# A nanobody on the helical surface of YlbF

The surface covered by this nanobody was largely helical, with an exposed tryptophan near its middle, hydrophobic patches to either side and charged residues along its edges. It belonged to the cell fate regulator YlbF from Bacillota, a member of the YheA/YmcA/DUF963 family. All structures and binding outcomes described here were computed, not measured.

Target sequence: MGYIHELAHKLAKALQASPENQTFQEARRRVKADSRAEKQLLALRSKQWELAALQAQGKTPDAEHLKALQELAAAVQANPVAREYVEAEAQLTQLWSEINRILAEALGLPVAAQGSGPGR

Starting nanobody: QVQLQESGGGLVQAGGSLRLSCAASGSPIYNYDAGWYRQAPGKEREFVAGILLFEDTVYADSVKGRFTISRDNAKNTVYLQMNSLKPEDTAVYYCAVFRSFAGLGLGSVLASPFYWGQGTQVTVSS

Predicted starting complex, target first:
Amino acid sequence: MGYIHELAHKLAKALQASPENQTFQEARRRVKADSRAEKQLLALRSKQWELAALQAQGKTPDAEHLKALQELAAAVQANPVAREYVEAEAQLTQLWSEINRILAEALGLPVAAQGSGPGR
Amino acid sequence: QVQLQESGGGLVQAGGSLRLSCAASGSPIYNYDAGWYRQAPGKEREFVAGILLFEDTVYADSVKGRFTISRDNAKNTVYLQMNSLKPEDTAVYYCAVFRSFAGLGLGSVLASPFYWGQGTQVTVSS
């Protein structure tokens, strides 16, 4: 096992033990144990993917789709179990993106991820 | 750029099974949410199944319990295992990859990039 592989395994262990991953795994467990939160998250994600498909086809979401997304987002925000999952997922996604940016820049490669916060 | 190539479609009898594959090139698929959509003749393209960046899955109600999405990062490939197929599952199936939905609003949906494959035909006969 070479030097770079040793560092990669150390990074993997640090990621697994990170506050971001631990918080996400705990939030995920709570969602899996709470059928209401799970249903709210599944509904939100399903709507998001429907809207993404419309945009990718060059279509504009109508007012009904946008209102449905806003209502689903509000329901998730109002439920601490669902909200904490989305917040923890965002934090772990940001950490992952930062690591990928560091590696990509080291090799002069294009950065694949946007910055912090929600995607465009 | 990510390029996606679907395979594994075909003709199958009702009640049968198929496994679709989506081989990705150009970027590691583990950096994206990945999913499957389908389009029957004369209908709009509809969501089927998705696998999030950190491996949670989402399914359309019409396929829940019958279809399973999974990902093999070593092969840079996404799979859709389709069991208990019905004639209404007949469609062209498209693989897609998408930026993570780590957010609540429309901005998280409008994230680019979004990539599709060319599709694979699934036909379920009675």

Residues are numbered sequentially along each chain, not by an antibody scheme. Each variant was built on and compared with the reference, meaning the best design up to that point.

## CDR2 and the surrounding loops

D56F + V58N + L110T was predicted to diminish binding. The binder's Asp56, in CDR2, had formed salt bridges with target Arg28 and Lys32 and a hydrogen bond with Tyr85. Phenylalanine could supply none of these and lay against target Leu42 instead. The neighbouring Asn58 traded valine's packing on target Leu42, Arg45 and Ser46 for a hydrogen bond to Ser46 and contact with Trp49, while Thr110 in CDR3 all but lost touch with target Gln55. Losing the charge pairing may have mattered, but the edits could not be judged separately.

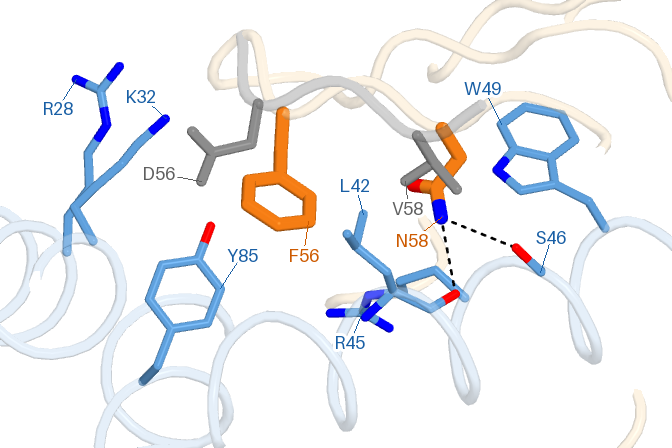
D56F and V58N near target Arg28, Lys32, Leu42, Ser46 and Tyr85, with old side chains in gray, new ones in orange and target residues in blue. The close-ups each come from a single predicted structure, whose polar contacts are dashed; some don't hold up in repeat predictions, and the text doesn't count them.

D56N + A102F + F114Y was strongly disfavored by the calculation. In the reference, besides the polar contacts of Asp56, CDR3 had placed Ala102 against target Ala90 and Thr93, and Phe114 against target Ala52 and Ala56. The variant could not be placed on the target reliably, so there were no new contacts to explain the result.

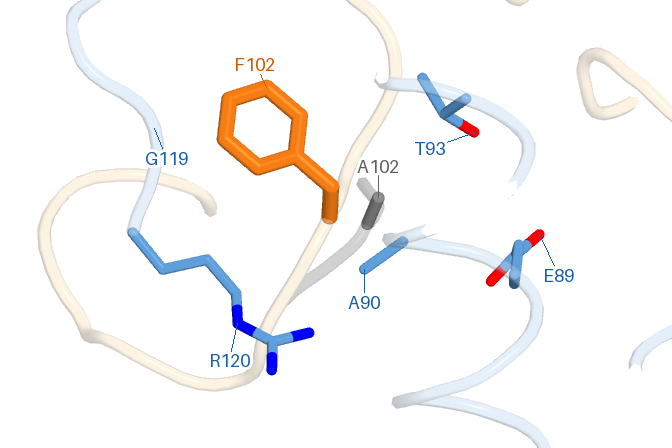
A102F near target Glu89, Ala90 and Thr93.

With P28N + L52T + F101L, the modelled interface improved. Position 28 in CDR1 made no lasting contact as either residue, and the smaller Thr52 in CDR2 still rested on target Trp49. In CDR3, Leu101 kept target Gln48 and Trp49 but gave up phenylalanine's contacts with Arg45 and Ala52. Elsewhere, the binder's Phe54 gained a backbone hydrogen bond with target Arg28 and packing on Glu89, while Asp56 lost its bridge to target Lys32. These mixed changes did not clearly account for the gain. All three edits were carried into the new reference.

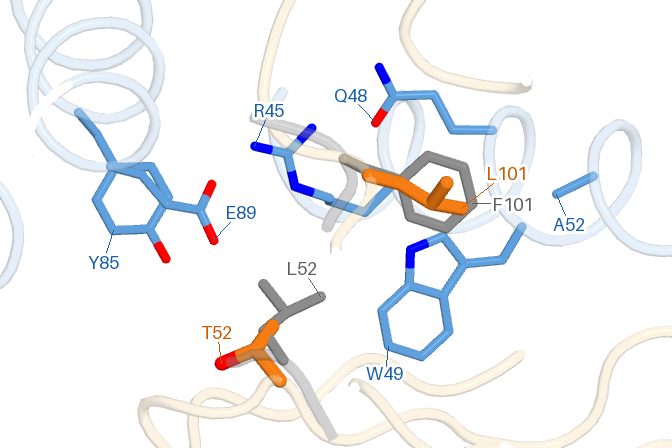
F101L and L52T near target Arg45, Gln48, Trp49 and Ala52.

Predicted affinity was much lower for Y32H + F54L + D56N. His32 in CDR1 gained a contact with target Ala112, but the binder's Tyr30 lost its packing and Asn31 its hydrogen bond with target Trp96. Leu54 retained target Phe24 and Leu92 without reaching Glu89 and Thr93 as phenylalanine had. Asn56 kept the hydrogen bond to target Tyr85 but, being uncharged, could not form the salt bridge with Arg28. The combination plausibly loosened both loops.

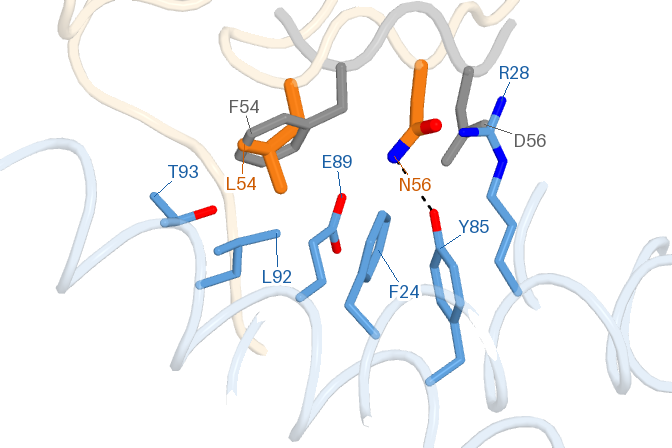
F54L and D56N near target Phe24, Arg28, Tyr85 and Leu92.

Y30V + T52H + L101W was predicted to be deleterious. The short Val30 no longer reached target Trp96, on which the tyrosine ring had lain. His52 exchanged packing on target Trp49 for a hydrogen bond to Glu89, and Trp101, despite its bulk, kept Gln48 but lost Trp49. Reduced coverage of the target's two tryptophans was a possible cause.

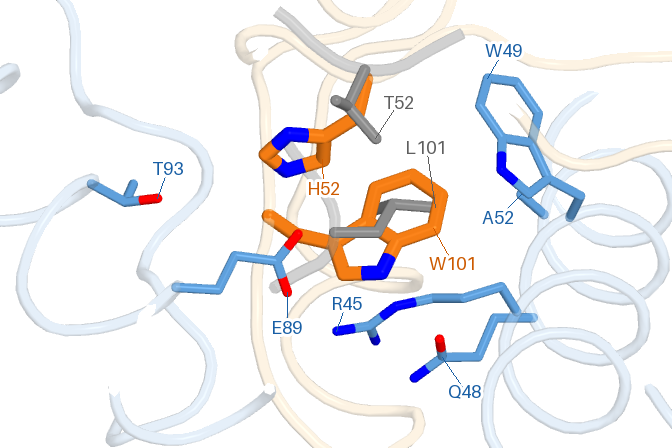
L101W and T52H near target Gln48, Trp49 and Glu89.

The single edit V58W was disfavored by the calculation. Valine had fitted against target Leu42, Arg45 and Ser46, whereas tryptophan spread over Leu41, Leu42, Arg45, Trp49 and Tyr85. The binder shifted, and its Asn31, Asp33 and Tyr37 lost contacts with target Asn100, Trp49 and Ala53, respectively. The large ring seemed to gain local packing at the expense of the overall fit.

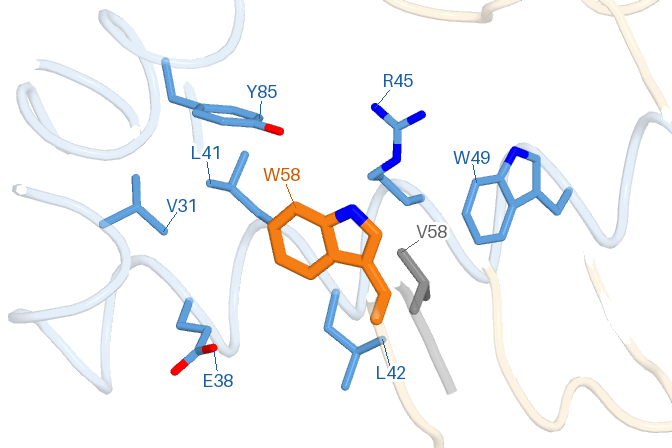
V58W near target Leu41, Leu42, Arg45, Trp49 and Tyr85.

The modelled interface deteriorated with L53F + F54L + D56F. Phe53 packed on target Thr93 and Trp96, where leucine had only grazed Trp96, and Leu54 lost Thr93 and the backbone hydrogen bond with Arg28. Phe56 settled against target Leu41, Leu42, Arg45 and Tyr85, giving up the salt bridge and hydrogen bond made by aspartate. The extra hydrophobic contact apparently did not make up for these losses.

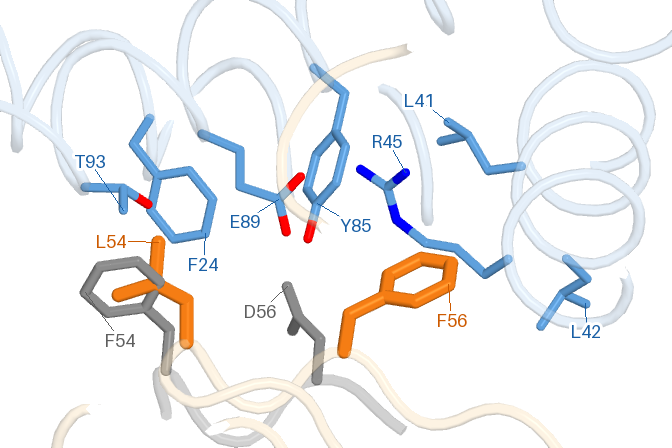
F54L and D56F near target Phe24, Leu41, Leu42, Arg45 and Tyr85.

I51M + E55D + G105D was predicted to reduce binding. Positions 51 and 55 in CDR2 only brushed target Trp49 and Arg28, respectively, before and after. In CDR3, Asp105 lost glycine's faint contact with target Leu69, and Val109 came away from target Leu51, though neighbouring residues gained contacts. These changes explained little. Replacing glycine may have restricted the loop's shape or added a charge with no partner.

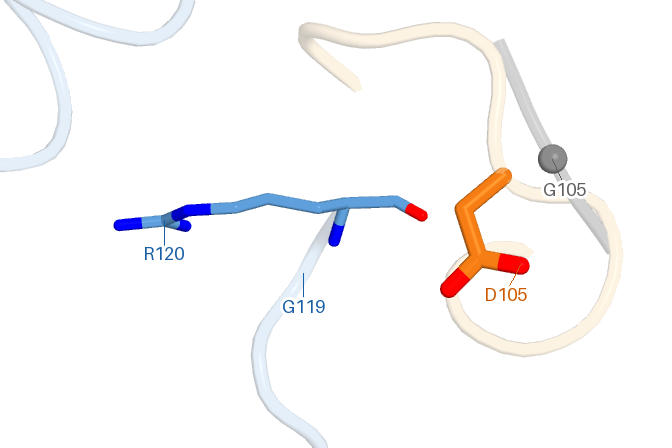
G105D with target Gly119 and Arg120.

## CDR3 and the helix bearing target Trp49

F98L alone was predicted to boost binding. Both side chains, near the base of CDR3, packed on target Trp49. With leucine, the framework's Tyr37 also packed on that tryptophan, although the binder's Thr52 lost it and the binder's Arg45 lost target Gln57. The smaller side chain may have let the framework sit more comfortably around the target's ring. This variant became the reference.

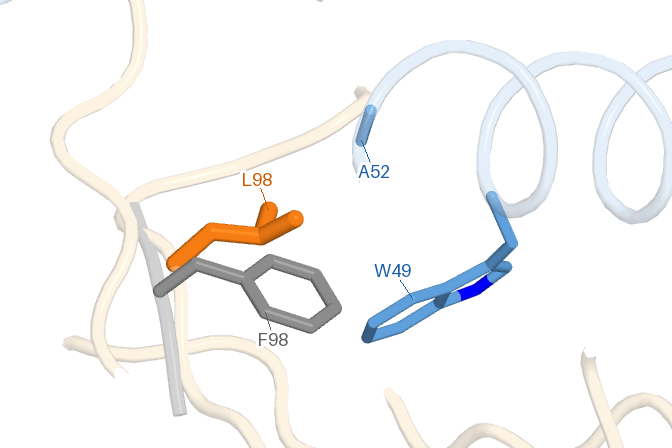
F98L near target Trp49 and Ala52.

L104I was predicted to be neutral. Leucine had packed on target Val76 and Val86, while isoleucine merely skimmed Gln48. Nearby, the binder's Leu106 gained packing on target Leu44 and a backbone hydrogen bond with Gln48, which perhaps compensated. The edit was not kept.

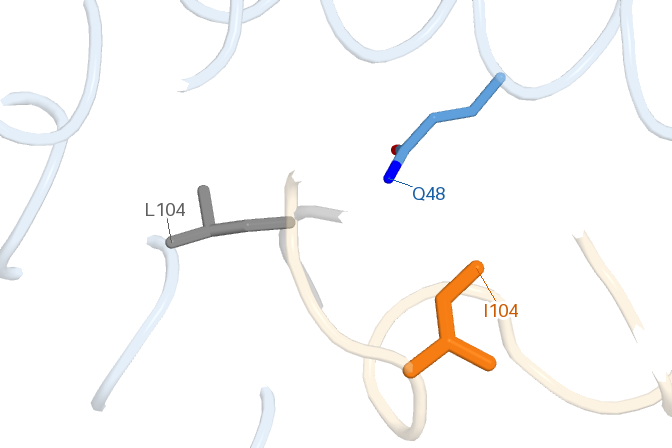
L104I near target Gln48, with the old binder laid onto the new pose.

Predicted affinity was about the same after L101F, which restored the starting residue. The ring added packing on target Arg45 and Ala52 to that on Gln48 and Trp49, but the backbone hydrogen bond with Arg45 disappeared. The binder's Phe54 and Ala102 also lost target Thr93 and Glu89, respectively. Either hydrophobic residue seemed to serve here, and the reference kept leucine.

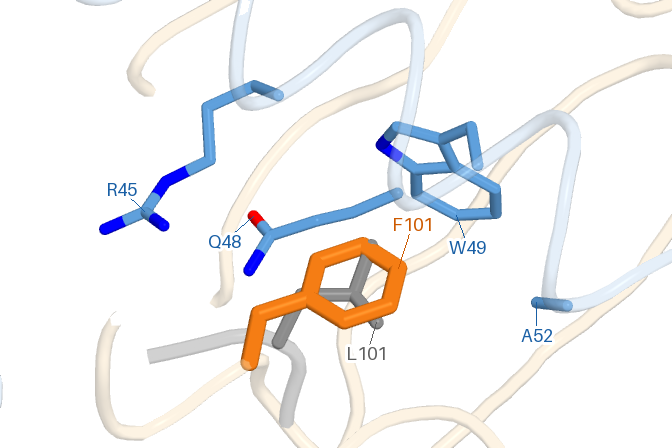
L101F near target Arg45, Gln48, Trp49 and Ala52.

N31Q was neither favored nor disfavored by the calculation. The binder's Asn31 in CDR1 had hydrogen-bonded to target Trp96 and Asn100, whereas the longer glutamine made only a glancing contact with Ala112. The binder's Tyr30 lost its bond to target Asn100 as well. These hydrogen bonds appeared to contribute little, possibly because water could replace them. The reference stood.

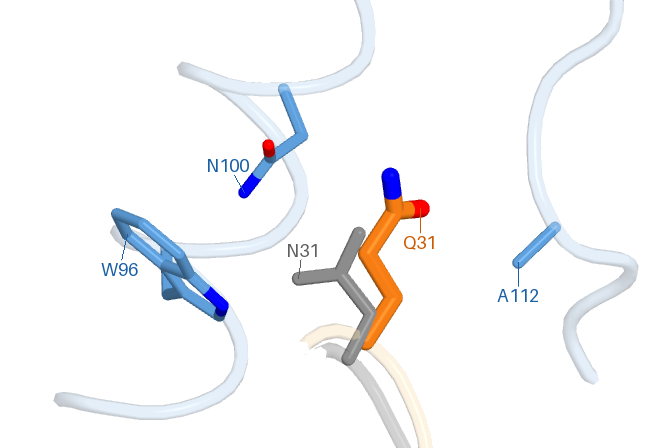
N31Q near target Trp96, Asn100 and Ala112.

D33H + L101F + V109I left predicted affinity essentially unchanged. His33 in CDR1 lay on target Trp49 as aspartate had, and Phe101 again added packing on target Arg45. Ile109 kept target Ala52 but lost valine's contacts with Gln48 and Leu51. The set was tolerated without apparent benefit and was not carried forward.

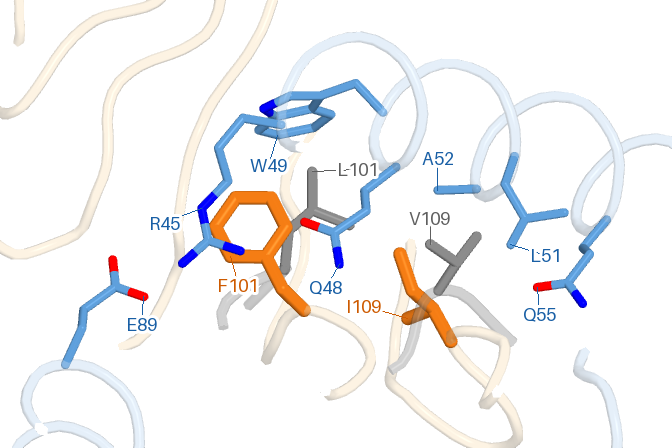
V109I and L101F near target Arg45, Gln48, Trp49, Leu51 and Ala52.

L101F + L104I + F114L was favored by the calculation. Phe101 covered target Arg45, Gln48, Trp49 and Ala52, and this time Ile104 nestled among target Leu44, Ala73, Gln77 and Val86. Leu114 kept target Ala52 and Ala56 while exchanging Ala53 for Trp49. New backbone hydrogen bonds linked the binder's Tyr30, Ser100 and Val109 to target Trp96, Gln114 and Gln55, respectively. The first two edits had each been neutral alone, but F114L was never isolated, so the gain could have come from it or from the combination. All three entered the reference.

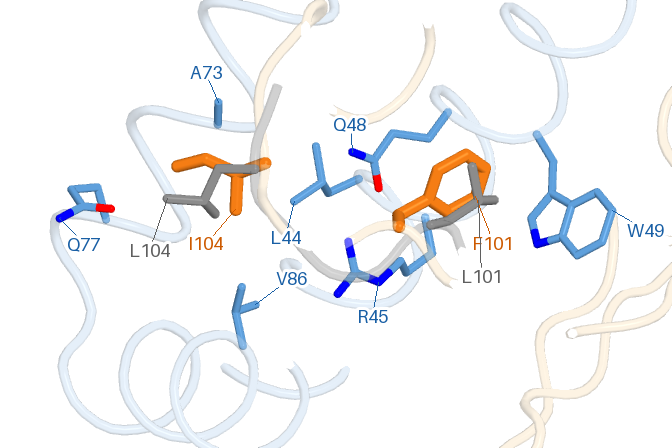
L104I and L101F near target Leu44, Arg45, Trp49, Ala73, Gln77 and Val86.

## The flanks of CDR3 and neighbouring positions

The modelled interface deteriorated sharply with G50Y + L114D + Y115F. Tyr50 in CDR2 pressed on target Arg45 and Trp49, where glycine had scarcely made contact. Asp114 lost all of leucine's packing on target Trp49, Ala52 and Ala56, and position 115 made no stable contact either way. The binder moved, and its framework Phe47 left target Ser46 and Trp49. Crowding at position 50 and a charge facing a nonpolar patch were both plausible causes.

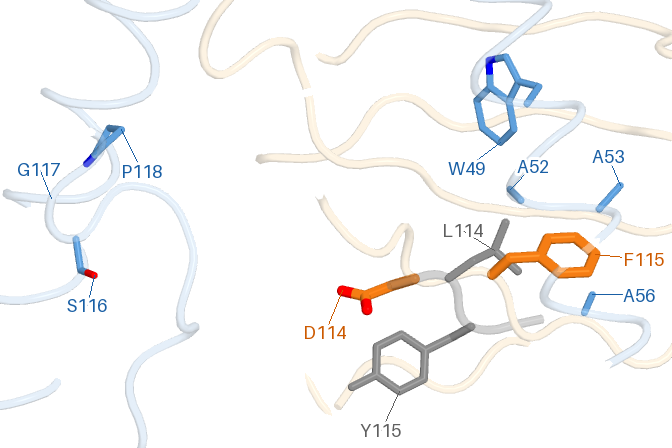
L114D and Y115F with target Trp49, Ala52, Ala53 and Ala56.

L98F + F101L + G105D was predicted to be strongly deleterious. Phe98 still packed on target Trp49, but Leu101 retained only that residue from phenylalanine's wider patch, and Asp105 lost glycine's light touch on target Leu69. The pose changed, and the binder's Tyr30, Ser100 and Gly103 lost backbone hydrogen bonds with the target. The variant undid the favorable F98L and repeated G105D from an earlier disfavored set, though neither could be assigned the loss.

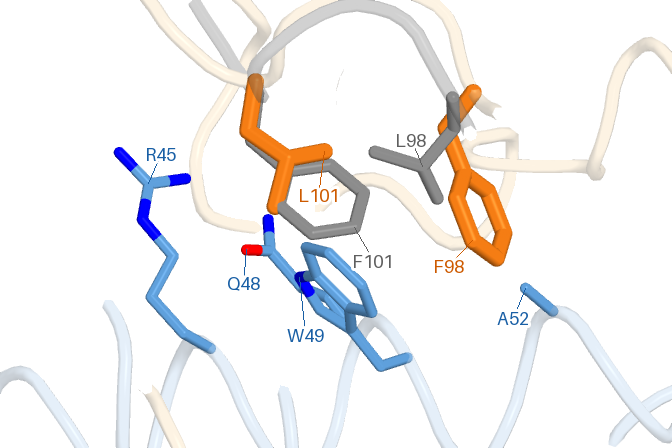
F101L and L98F near target Arg45, Gln48, Trp49 and Ala52.

A34T + S100N + Y115L was predicted to be neutral. Position 34 in CDR1 stayed at the fringe of target Trp49, and position 115 again had no lasting partner. At the binder's position 100, asparagine exchanged serine's backbone hydrogen bond with target Gln114 for packing and a hydrogen bond on Glu89, apparently an even trade. The reference was retained.

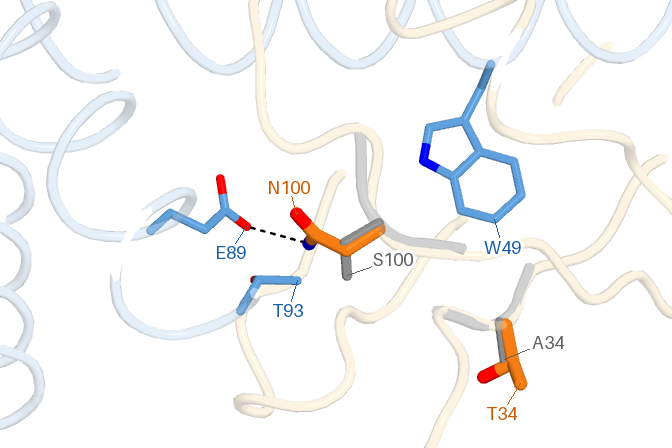
S100N and A34T near target Trp49, Glu89 and Thr93.

## The interface as a whole

The best design carried P28N + L52T + F98L + L104I + F114L, with position 101 back at its original phenylalanine. Its predicted affinity was much higher than that of the starting nanobody, and its interface was modelled with confidence.

Final nanobody: QVQLQESGGGLVQAGGSLRLSCAASGSNIYNYDAGWYRQAPGKEREFVAGITLFEDTVYADSVKGRFTISRDNAKNTVYLQMNSLKPEDTAVYYCAVLRSFAGIGLGSVLASPLYWGQGTQVTVSS

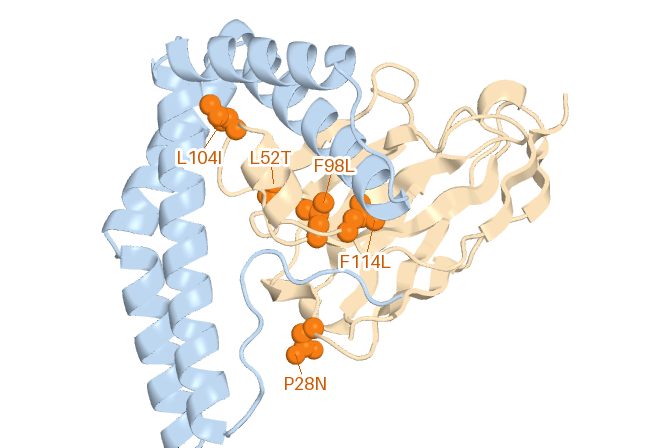
The final complex, with the target in pale blue, the binder in pale orange and side chains that differ from the start as orange spheres.

The predictions favored a close, mostly hydrophobic fit around target Trp49 and the adjacent alanines, supplied by the binder's Tyr37, Phe47, Leu98, Phe101 and Leu114. Leucine was preferred to phenylalanine at position 98, while either could serve at 101. Aliphatic side chains at 104, 106 and 109 extended the packing, and CDR3 backbone hydrogen bonds met target Arg45, Gln48 and Gln55.

In CDR2, the predictions favored a compact valine at 58, phenylalanine at 54 against target Phe24 and Leu92, and aspartate at 56 facing target Arg28, Lys32 and Tyr85. Every variant that replaced Phe54 or Asp56 fared worse, although always with other edits present. The binder's Tyr30 covered target Trp96, while the hydrogen bonds of Asn31 seemed dispensable.

The calculations argued most directly against tryptophan at 58. On evidence from combined edits only, they also argued against bulk at 50 and aspartate at 105 or 114. Additional contacts from a larger side chain were not enough when the rest of the binder lost its fit.